Substitutions in an antibody Fv designed against an Actinomycetes response regulator

The target is an Actinomycetes response regulator consisting of a CheY-like receiver domain and a winged-helix DNA-binding domain.

Target sequence (possibly one domain; residues cited without a prefix): MHVLGELRVDTAARRVLLAGTEVVLTAKEFAVLEQLVVRAGEVVSKAEILEHVWDFAYEGDLDIVEVYVSALRRKLGAGLIGTVRGAGYRLERPEAAR

Starting Fv (heavy chain H: and light chain L:, each numbered sequentially): VH: QVQLVQSGAEVKKPGSSVKVSCKASGGNFSLSLFGWVRQAPGQGLEWMGVIFGGLSFTDYPQRFQGRVTITADESTATAYMELRSLRSDDTAVYYCARKDLLSPSGISGFYWGQGTLVTVSS VL: DIQMTQSPSSLSASVGDRVTITCRASDMIVNKLNWYQHKPGEAPKLLIYSDSNLDTGVPSRFSGSGSGTDFTLTINNLQPEDFATYYCQQHSFSSSSFGGGTKVEIK

Backbone model:
């Protein structure tokens, strides 16, 4: 269970709650969010997200990561996932988010 | 081999709407972006928005928010752009454009349909 | 919003010339810059993607260079079929815009 403010992410149950209400994510949306929450407070690169979430047998455009991050922001709030330009994405660590 | 075929030219009255279709063949529809671009007479290219086929997830520039709706139908491999409340300055050639995001051929830019002339006049 | 400033707006050149077209982005972009050729009555044609990669079937006399905010399309040994309007585009899912275009005309 990962907690960041009003966001609760249960990686074992693969469920997401925002302010007590379940948010339905696709499998890929959840997988992208998971990469960020398990490393909350760290910058995770687009290439690393692509490698972990999508089949390594594909040649992927990093834009697919941008699509999924945009979808997550729309579902979970625009301020939750930060962009670190040229480096990737970051969630604030739960203890640091105070 | 990827091809995009758009619906035919249309003549519309001010205040009406237009819906242009873009049929894709080849590639993987659900792993593609479908963008829409227009060119008014004597003007440059103008981005109107995009849909990702896999999520039916869209993004629009602010100037088109509320007037444009982009949709996709995976079962027919067809993307659509609807522009509402037409004005004479919406007269343009409308292009759909496709970009595959996850494919064996890798990264690319957009490949374009043949264009659809929409004329708005009374 | 990233604005693309393309220059010049037009130029005149002769067959065999080397021409250079520039685009400047209002903010840094990484591997997101495409170049297109557009002739009247035809669909735009992709030339260069991800700043400098030549699309399949595009002649090697075309090249893209630059990074960050400053990008260049170079056409060496200009051919009769190269007289067209050229556009740069920056593109990500949440941001896409075109330069104003550069019309390359015969001198």
């Amino acid at each position: 269970m990962h907690v960041l403010g009003e966001l609760r992410v249960d990686t074992a149950a693969r469920r997401v709650l925002l302010a007590g209400t379940e948010v339905v994510l696709t499998a890929k949306e959840f997988a992208v969010l998971e990469q960020l929450v398990v490393r909350a407070g760290e910058v995770v690169s687009k290439a690393e997200i692509l490698e972990h979430v999508w089949d390594f047998a594909y040649e992927g455009d990093l834009d697919i990561v941008e699509v999924y991050v945009s979808a997550l922001r729309r579902k979970l709030g625009a301020g939750l996932i930060g962009t670190v330009r040229g480096a990737g994405y970051r969630l604030e660590r739960p203890e640091a988010a105070r | 081999q990827v091809q995009l075929v758009q619906s035919g030219a249309e003549v519309k009255k001010p205040g009406s709407s237009v819906k242009v279709s873009c049929k894709a063949s080849g590639g993987n529809f659900s792993l593609s972006l479908f963008g829409w671009v227009r060119q008014a007479p004597g003007q440059g290219l103008e981005w109107m928005g995009v849909i990702f086929g896999g999520l039916s997830f869209t993004d629009y520039p602010q100037r088109f928010q509320g007037r444009v709706t982009i949709t996709a139908d995976e079962s027919t491999a067809t993307a659509y752009m609807e522009l509402r409340s037409l004005r004479s300055d919406d007269t343009a050639v409308y292009y759909c454009a496709r970009k595959d995001l996850l494919s064996p051929s890798g990264i690319s830019g957009f490949y374009w349909g043949q264009g659809t002339l929409v004329t708005v006049s009374s | 919003d990233i604005q693309m400033t393309q220059s010049p707006s037009s130029l005149s050149a002769s067959v065999g010339d080397r021409v250079t077209i520039t685009c400047r982005a209002s903010d840094m972009i990484v591997n997101k810059l495409n170049w297109y050729q557009h002739k009247p009555g035809e669909a735009p044609k992709l030339l260069i993607y991800s700043d400098s990669n030549l699309d399949t079937g595009v002649p090697s006399r075309f090249s893209g260079s630059g990074s960050g905010t400053d990008f260049t399309l170079t056409i060496n040994n200009l051919q009769p079929e190269d007289f067209a309007t050229y556009y740069c585009q920056q593109h990500s899912f949440s941001s896409s815009s075109f330069g104003g275009g550069t019309k390359v005309e015969i001198k």

All structures, and all gains, losses or ties in binding, are computed rather than measured.

(1) The first mutant changes H:Leu102 to Phe, L:Asp27 to Pro and L:Ser92 to Gly. Predicted affinity falls sharply. In the starting design, H:Leu102 rests against the target's Trp54, Tyr58 and Ile64, and L:Asp27 forms a salt bridge with Arg85, which proline cannot do. The mutant cannot be placed reliably on the target, so the cause remains uncertain.

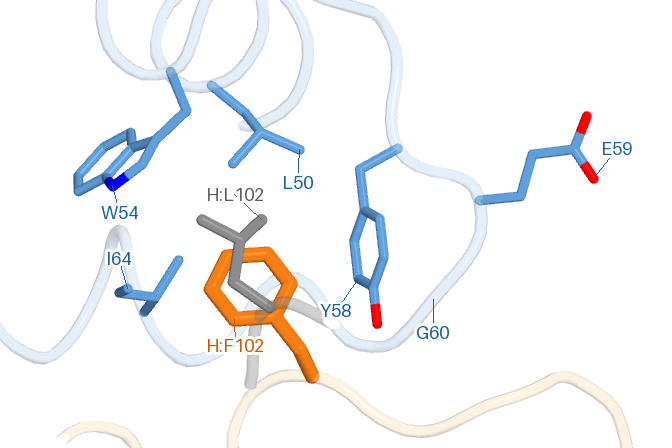
H:Leu102 to Phe near Trp54, Tyr58 and Ile64, with the old side chain gray, the new one orange and target residues blue. These views use one predicted model apiece and draw its polar contacts as dashes; the text goes by what most predictions agree on, which may be fewer bonds.

(2) Changing H:Leu101 to Asp, H:Ser103 to Trp and H:Pro104 to Ser has a strongly negative predicted effect. H:Leu101, in CDR-H3, originally lies against Asp61, Asp63 and Ile64 and shares a backbone hydrogen bond with Asp61. The two target aspartates could repel a third, but no dependable model of the complex emerges to support this.

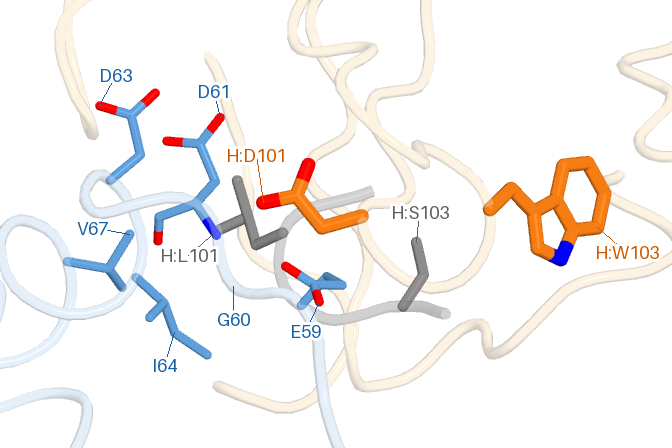
H:Leu101 to Asp and H:Ser103 to Trp, overlaid on the earlier pose near Glu59, Asp61 and Asp63.

(3) With H:Leu33 to Lys, H:Leu101 to Tyr and H:Ile107 to Leu, the Fv is expected to be a much weaker binder. Beforehand, H:Leu33 grazes Asp63 and Val67, and H:Ile107 contacts Asp61. Lysine and tyrosine may crowd the surface around Asp63, although the mutant's placement is too uncertain to tell.

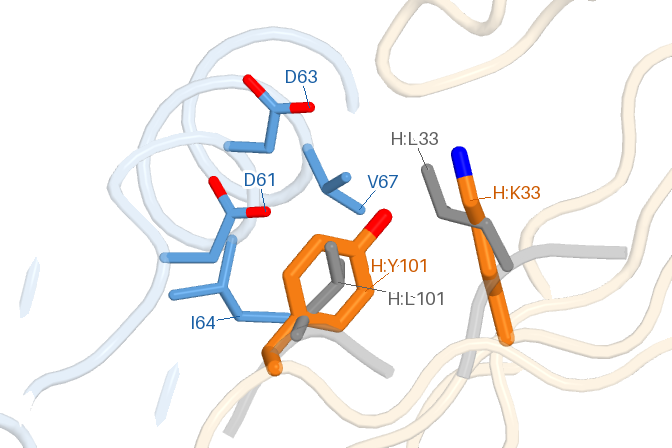
H:Leu101 to Tyr and H:Leu33 to Lys near Asp61, Asp63, Ile64 and Val67.

(4) Combining H:Leu101 to Phe, H:Gly106 to Asn and L:Asp27 to Asn is expected to reduce affinity greatly. Phenylalanine extends the packing to Val67, but the backbone bond to Asp61 disappears and H:Leu102 leaves Trp54 and Ile64. Neutral L:Asn27 forfeits the Arg85 salt bridge. New contacts elsewhere apparently fail to compensate.

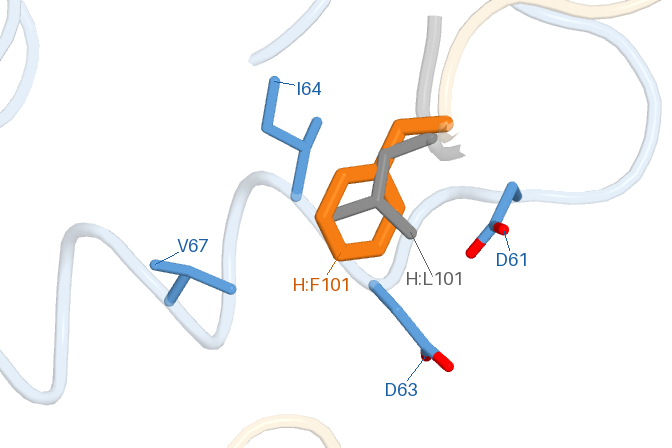
H:Leu101 to Phe beside Asp61, Asp63, Ile64 and Val67.

(5) The mutant carrying H:Leu55 to Ser, H:Lys99 to Arg and H:Pro104 to Ser is predicted to bind more weakly. Arginine preserves the salt bridges to Asp61 and Asp63, whereas the small H:Ser55 loses leucine's contact with Tyr68. Packing against Asp61 and the Arg85 salt bridge also go, perhaps outweighing new salt bridges from L:Lys32. The starting Fv remains the best design so far.

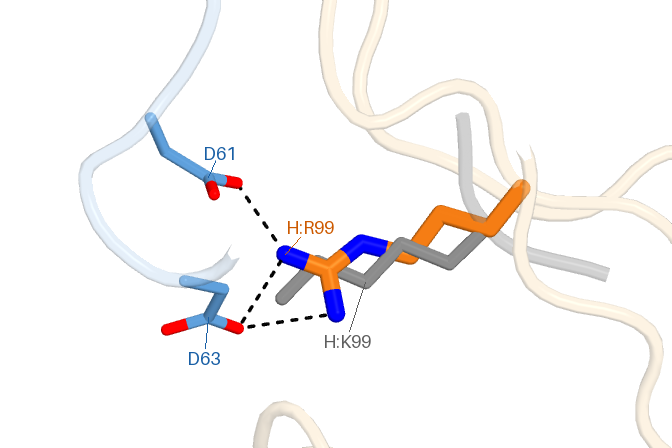
H:Lys99 to Arg beside Asp61 and Asp63.

(6) With H:Gly54 to Glu, H:Phe57 to Leu and L:Val30 to Phe, predicted affinity rises. Two previously unengaged positions now reach the target: H:Glu54 hydrogen-bonds to Tyr68, and L:Phe30 lies against the loop residues Arg85 and Gly86. The L:Met28 backbone also bonds to Arg85, while H:Leu57 retains the packing against Ser70, Ala71 and Arg74. These additions seem to outweigh losses around Asp61, Asp63 and Ile64, though no substitution can be credited alone. All three are carried forward.

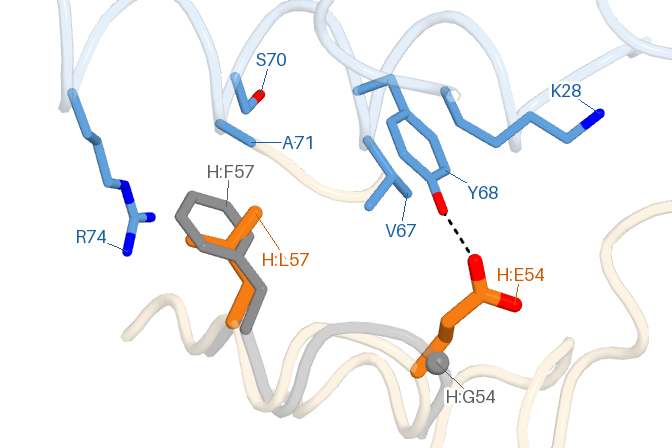
H:Phe57 to Leu and H:Gly54 to Glu near Tyr68, Ser70, Ala71 and Arg74.

(7) For H:Glu54 to Ser, L:Ile29 to Met and L:Phe30 to Leu, the predicted effect is negative. The shorter serine does not bond to Tyr68, and leucine touches Arg85 but not Gly86. The L:Met28 bond to Arg85 and the L:Lys32 salt bridge to Glu66 also vanish. Undoing the recently gained contacts is a plausible cause.

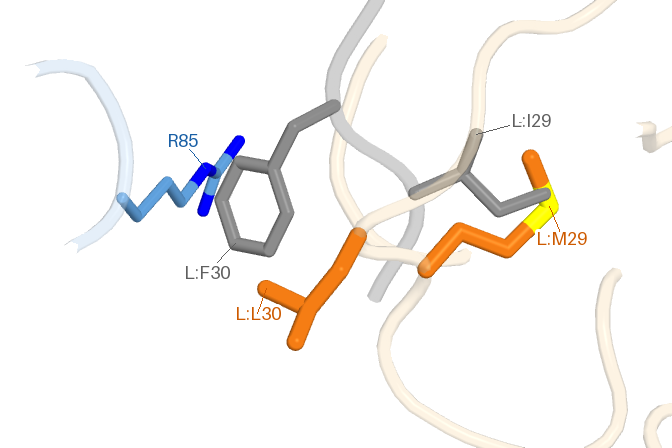
L:Phe30 to Leu and L:Ile29 to Met near Arg85, with the old binder overlaid on the new pose.

(8) Substituting H:Phe52 to Asn, H:Leu101 to Met and H:Pro104 to Tyr is expected to give a weaker binder. Methionine adds contact with Val67 and tyrosine settles against Tyr58, but H:Asn52 keeps only Val67 and releases Tyr68. Aromatic cover of this hydrophobic helical surface may matter more than the added contacts.

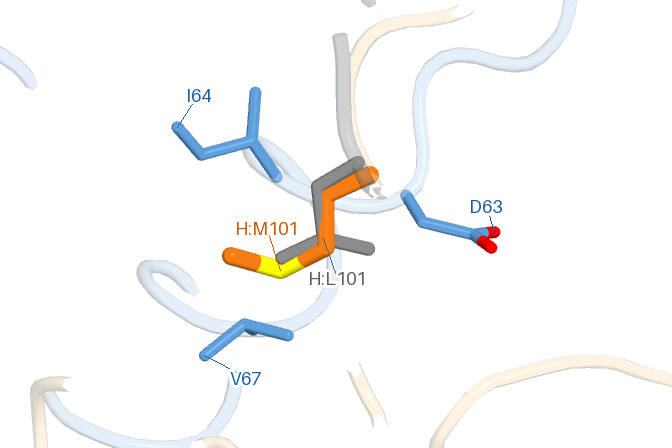
H:Leu101 to Met beside Asp63, Ile64 and Val67.

(9) The next mutant has H:Phe52 to Trp, H:Ser103 to Ala and L:Asp27 to Glu, and its predicted affinity falls steeply. Tryptophan still covers Val67 and Tyr68, and H:Ala103 gains a backbone bond to Tyr58. However, the hydrogen bonds from H:Glu54 to Tyr68 and from L:Met28 to Arg85 break, possibly because the larger ring shifts the fit.

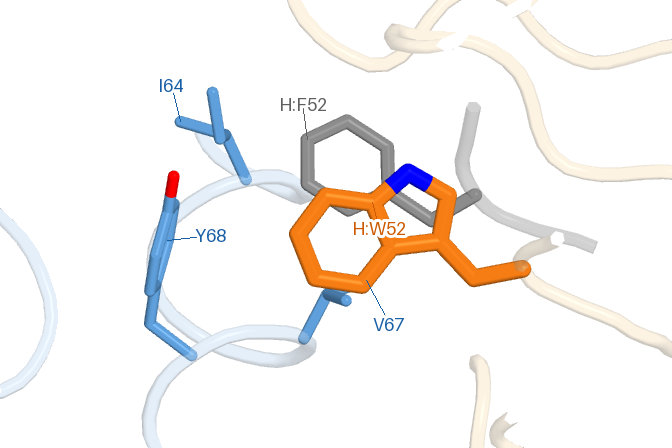
H:Phe52 to Trp beside Ile64, Val67 and Tyr68.

(10) H:Leu33 to Pro alone is expected to reduce affinity. Its light contact with Val67 disappears, as does the bond between H:Glu54 and Tyr68, although CDR-H3 recovers interactions with Asp61 and Asp63. Proline restricts the backbone and may disturb how CDR-H1 supports the neighboring loops.

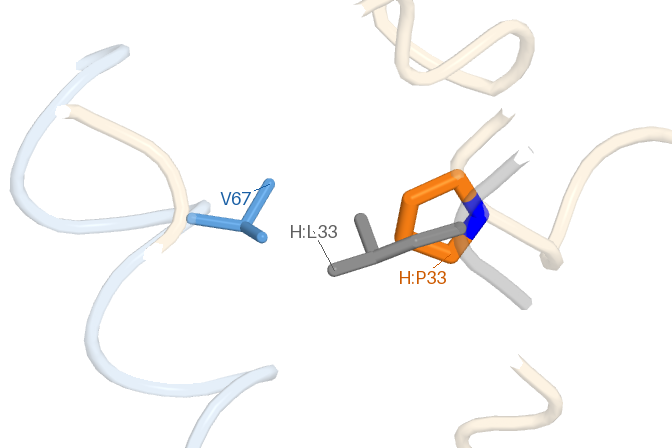
H:Leu33 to Pro near Val67.

(11) With L:Ser94 to Glu, the Fv is predicted to bind more tightly. Serine only brushes Ser70, whereas the longer, negatively charged glutamate packs against it, hydrogen-bonds to it and forms a salt bridge with Arg73. Heavy-chain contacts lost in mutant 6 also return. The gain belongs to this single substitution, probably through both reach and charge, and it is kept.

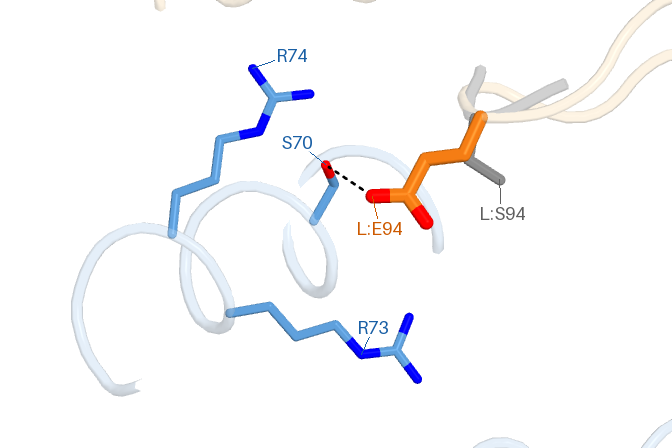
L:Ser94 to Glu beside Ser70, Arg73 and Arg74.

(12) Together, H:Leu102 to Ile, H:Ser103 to Gly and L:His91 to Phe have a positive predicted effect. H:Ile102 contacts Phe56, where leucine contacted Tyr58. H:Gly103 gives up a backbone bond to Glu59, and L:Phe91, like histidine, scarcely meets Asp63. These contacts do not readily explain the gain. All three substitutions join the best design so far.

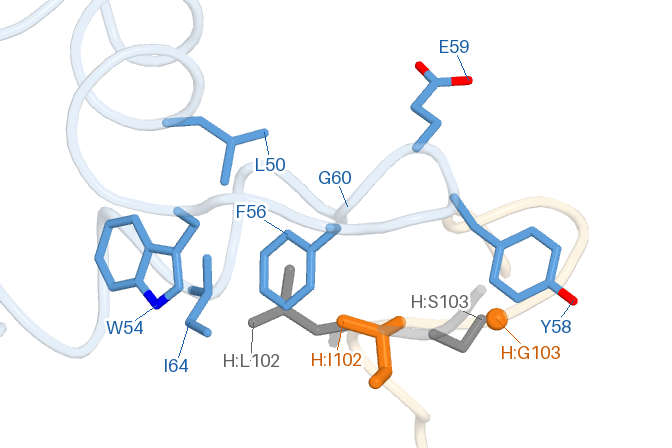
H:Leu102 to Ile and H:Ser103 to Gly near Phe56, Tyr58 and Glu59.

(13) H:Pro104 to Asn leaves predicted affinity about the same. Proline makes only glancing contact with Tyr58 and asparagine makes no persistent contact, suggesting that this position contributes little. Proline is retained.

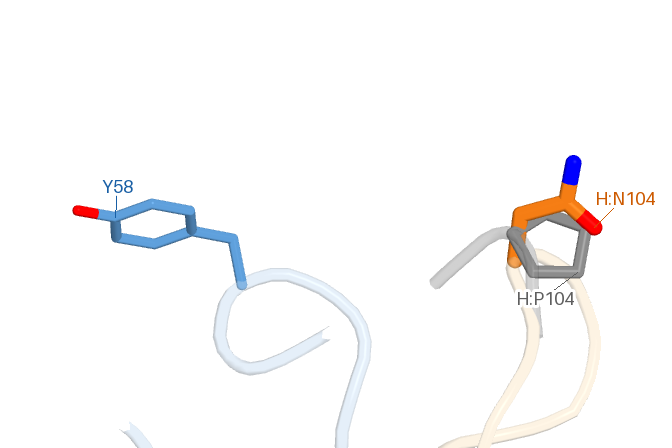
H:Pro104 to Asn near Tyr58.

(14) The H:Leu57 to Pro mutant is expected to be a weaker binder. Leucine spans Val67, Ser70, Ala71 and Arg74, while proline offers only a backbone hydrogen bond to Arg74. Salt bridges from H:Asp59 to Arg74 and from L:Glu94 to Arg73 also break, suggesting that this packing helps hold nearby charges in place.

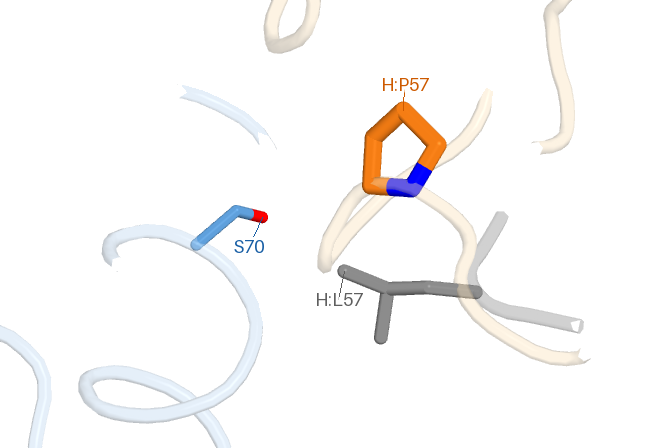
H:Leu57 to Pro near Ser70, with the old binder overlaid on the new pose.

(15) With H:Leu55 to Arg, H:Ser108 to Thr and L:Phe30 to Val, the Fv is predicted to bind far more weakly. Arginine trades packing against Tyr68 for a salt bridge to Glu29, and comes close to the like-charged Lys75. Valine retains Gly86 but not Arg85. The hydrogen bonds to Tyr68 and Arg85 are also lost, so damage at both sites probably contributes.

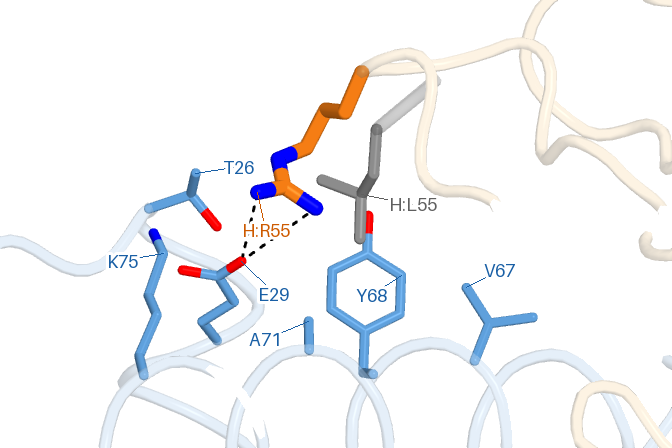
H:Leu55 to Arg near Glu29, Tyr68 and Lys75.

(16) After H:Lys99 to Tyr, H:Gly106 to Asn and H:Ser108 to Asn, predicted affinity falls. Tyrosine replaces lysine's salt bridges to Asp61 and Asp63 with hydrogen bonds, and neither asparagine keeps its predecessor's faint contact. The loss of positive charge opposite this acidic pair is a likely cause.

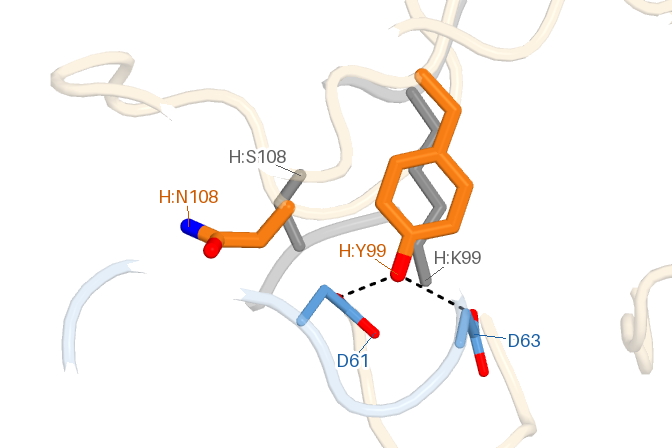
H:Lys99 to Tyr and H:Ser108 to Asn near Asp61 and Asp63.

(17) For H:Ile107 to Leu, the predicted effect is roughly neutral. Isoleucine skims Glu59 and Asp61, and the similarly sized leucine skims only Asp61. This tolerance suggests that the other substitutions drove the decline in mutant 3, although the background differs. Isoleucine stays.

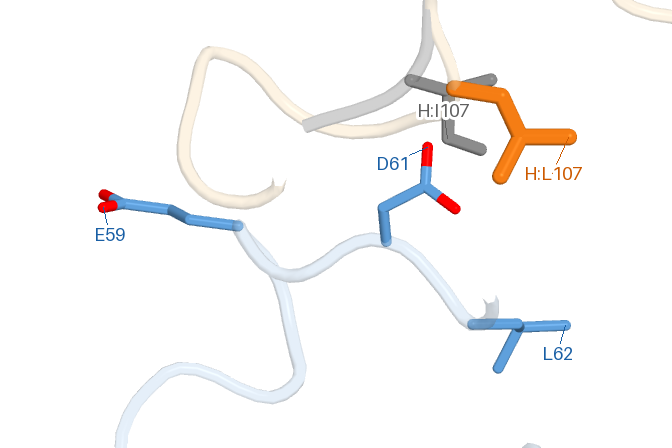
H:Ile107 to Leu near Glu59, Asp61 and Leu62.

The best design overall is mutant 12, which accumulates H:Gly54 to Glu, H:Phe57 to Leu, H:Leu102 to Ile, H:Ser103 to Gly, L:Val30 to Phe, L:His91 to Phe and L:Ser94 to Glu. It is predicted to bind much more tightly than the starting Fv, and its interface is modelled with confidence.

Final Fv: VH: QVQLVQSGAEVKKPGSSVKVSCKASGGNFSLSLFGWVRQAPGQGLEWMGVIFGELSLTDYPQRFQGRVTITADESTATAYMELRSLRSDDTAVYYCARKDLIGPSGISGFYWGQGTLVTVSS VL: DIQMTQSPSSLSASVGDRVTITCRASDMIFNKLNWYQHKPGEAPKLLIYSDSNLDTGVPSRFSGSGSGTDFTLTINNLQPEDFATYYCQQFSFESSSFGGGTKVEIK

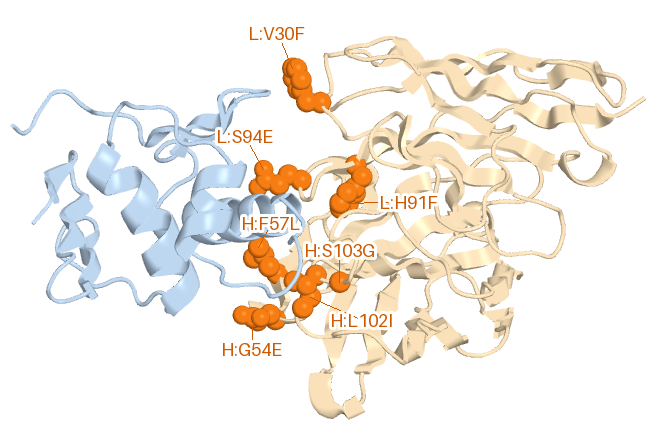
The final complex, with the target pale blue, the binder pale orange and side chains that differ from the start as orange spheres.

The predictions favor a binder that covers the target's helical surface from Ile64 to Arg74 with hydrophobic side chains, here H:Phe52, H:Leu55, H:Leu57, H:Leu101 and L:Phe93. Around these they favor complementary charges: acidic L:Glu94 and H:Asp59 opposite Arg73 and Arg74, and basic H:Lys99 and L:Lys32 opposite the patch formed by Asp61, Asp63 and Glu66. The favored design also has a long hydrogen-bond acceptor for Tyr68 (H:Glu54), an aromatic ring against Arg85 and Gly86 (L:Phe30), a backbone bond to Arg85 (L:Met28) and a hydrophobic contact with Phe56 (H:Ile102). Of the retained substitutions, only L:Ser94 to Glu is tested alone.

The predictions disfavor proline in place of H:Leu33 or H:Leu57, and every mutant that loses the H:Glu54 bond to Tyr68 fares worse. They also argue against replacing H:Phe52, H:Leu55, H:Lys99 or H:Leu101, or shrinking L:Phe30, although that evidence comes from combined substitutions. Overall, they favor extending short side chains toward suitable partners on the target while preserving the existing hydrophobic packing and charge pairs.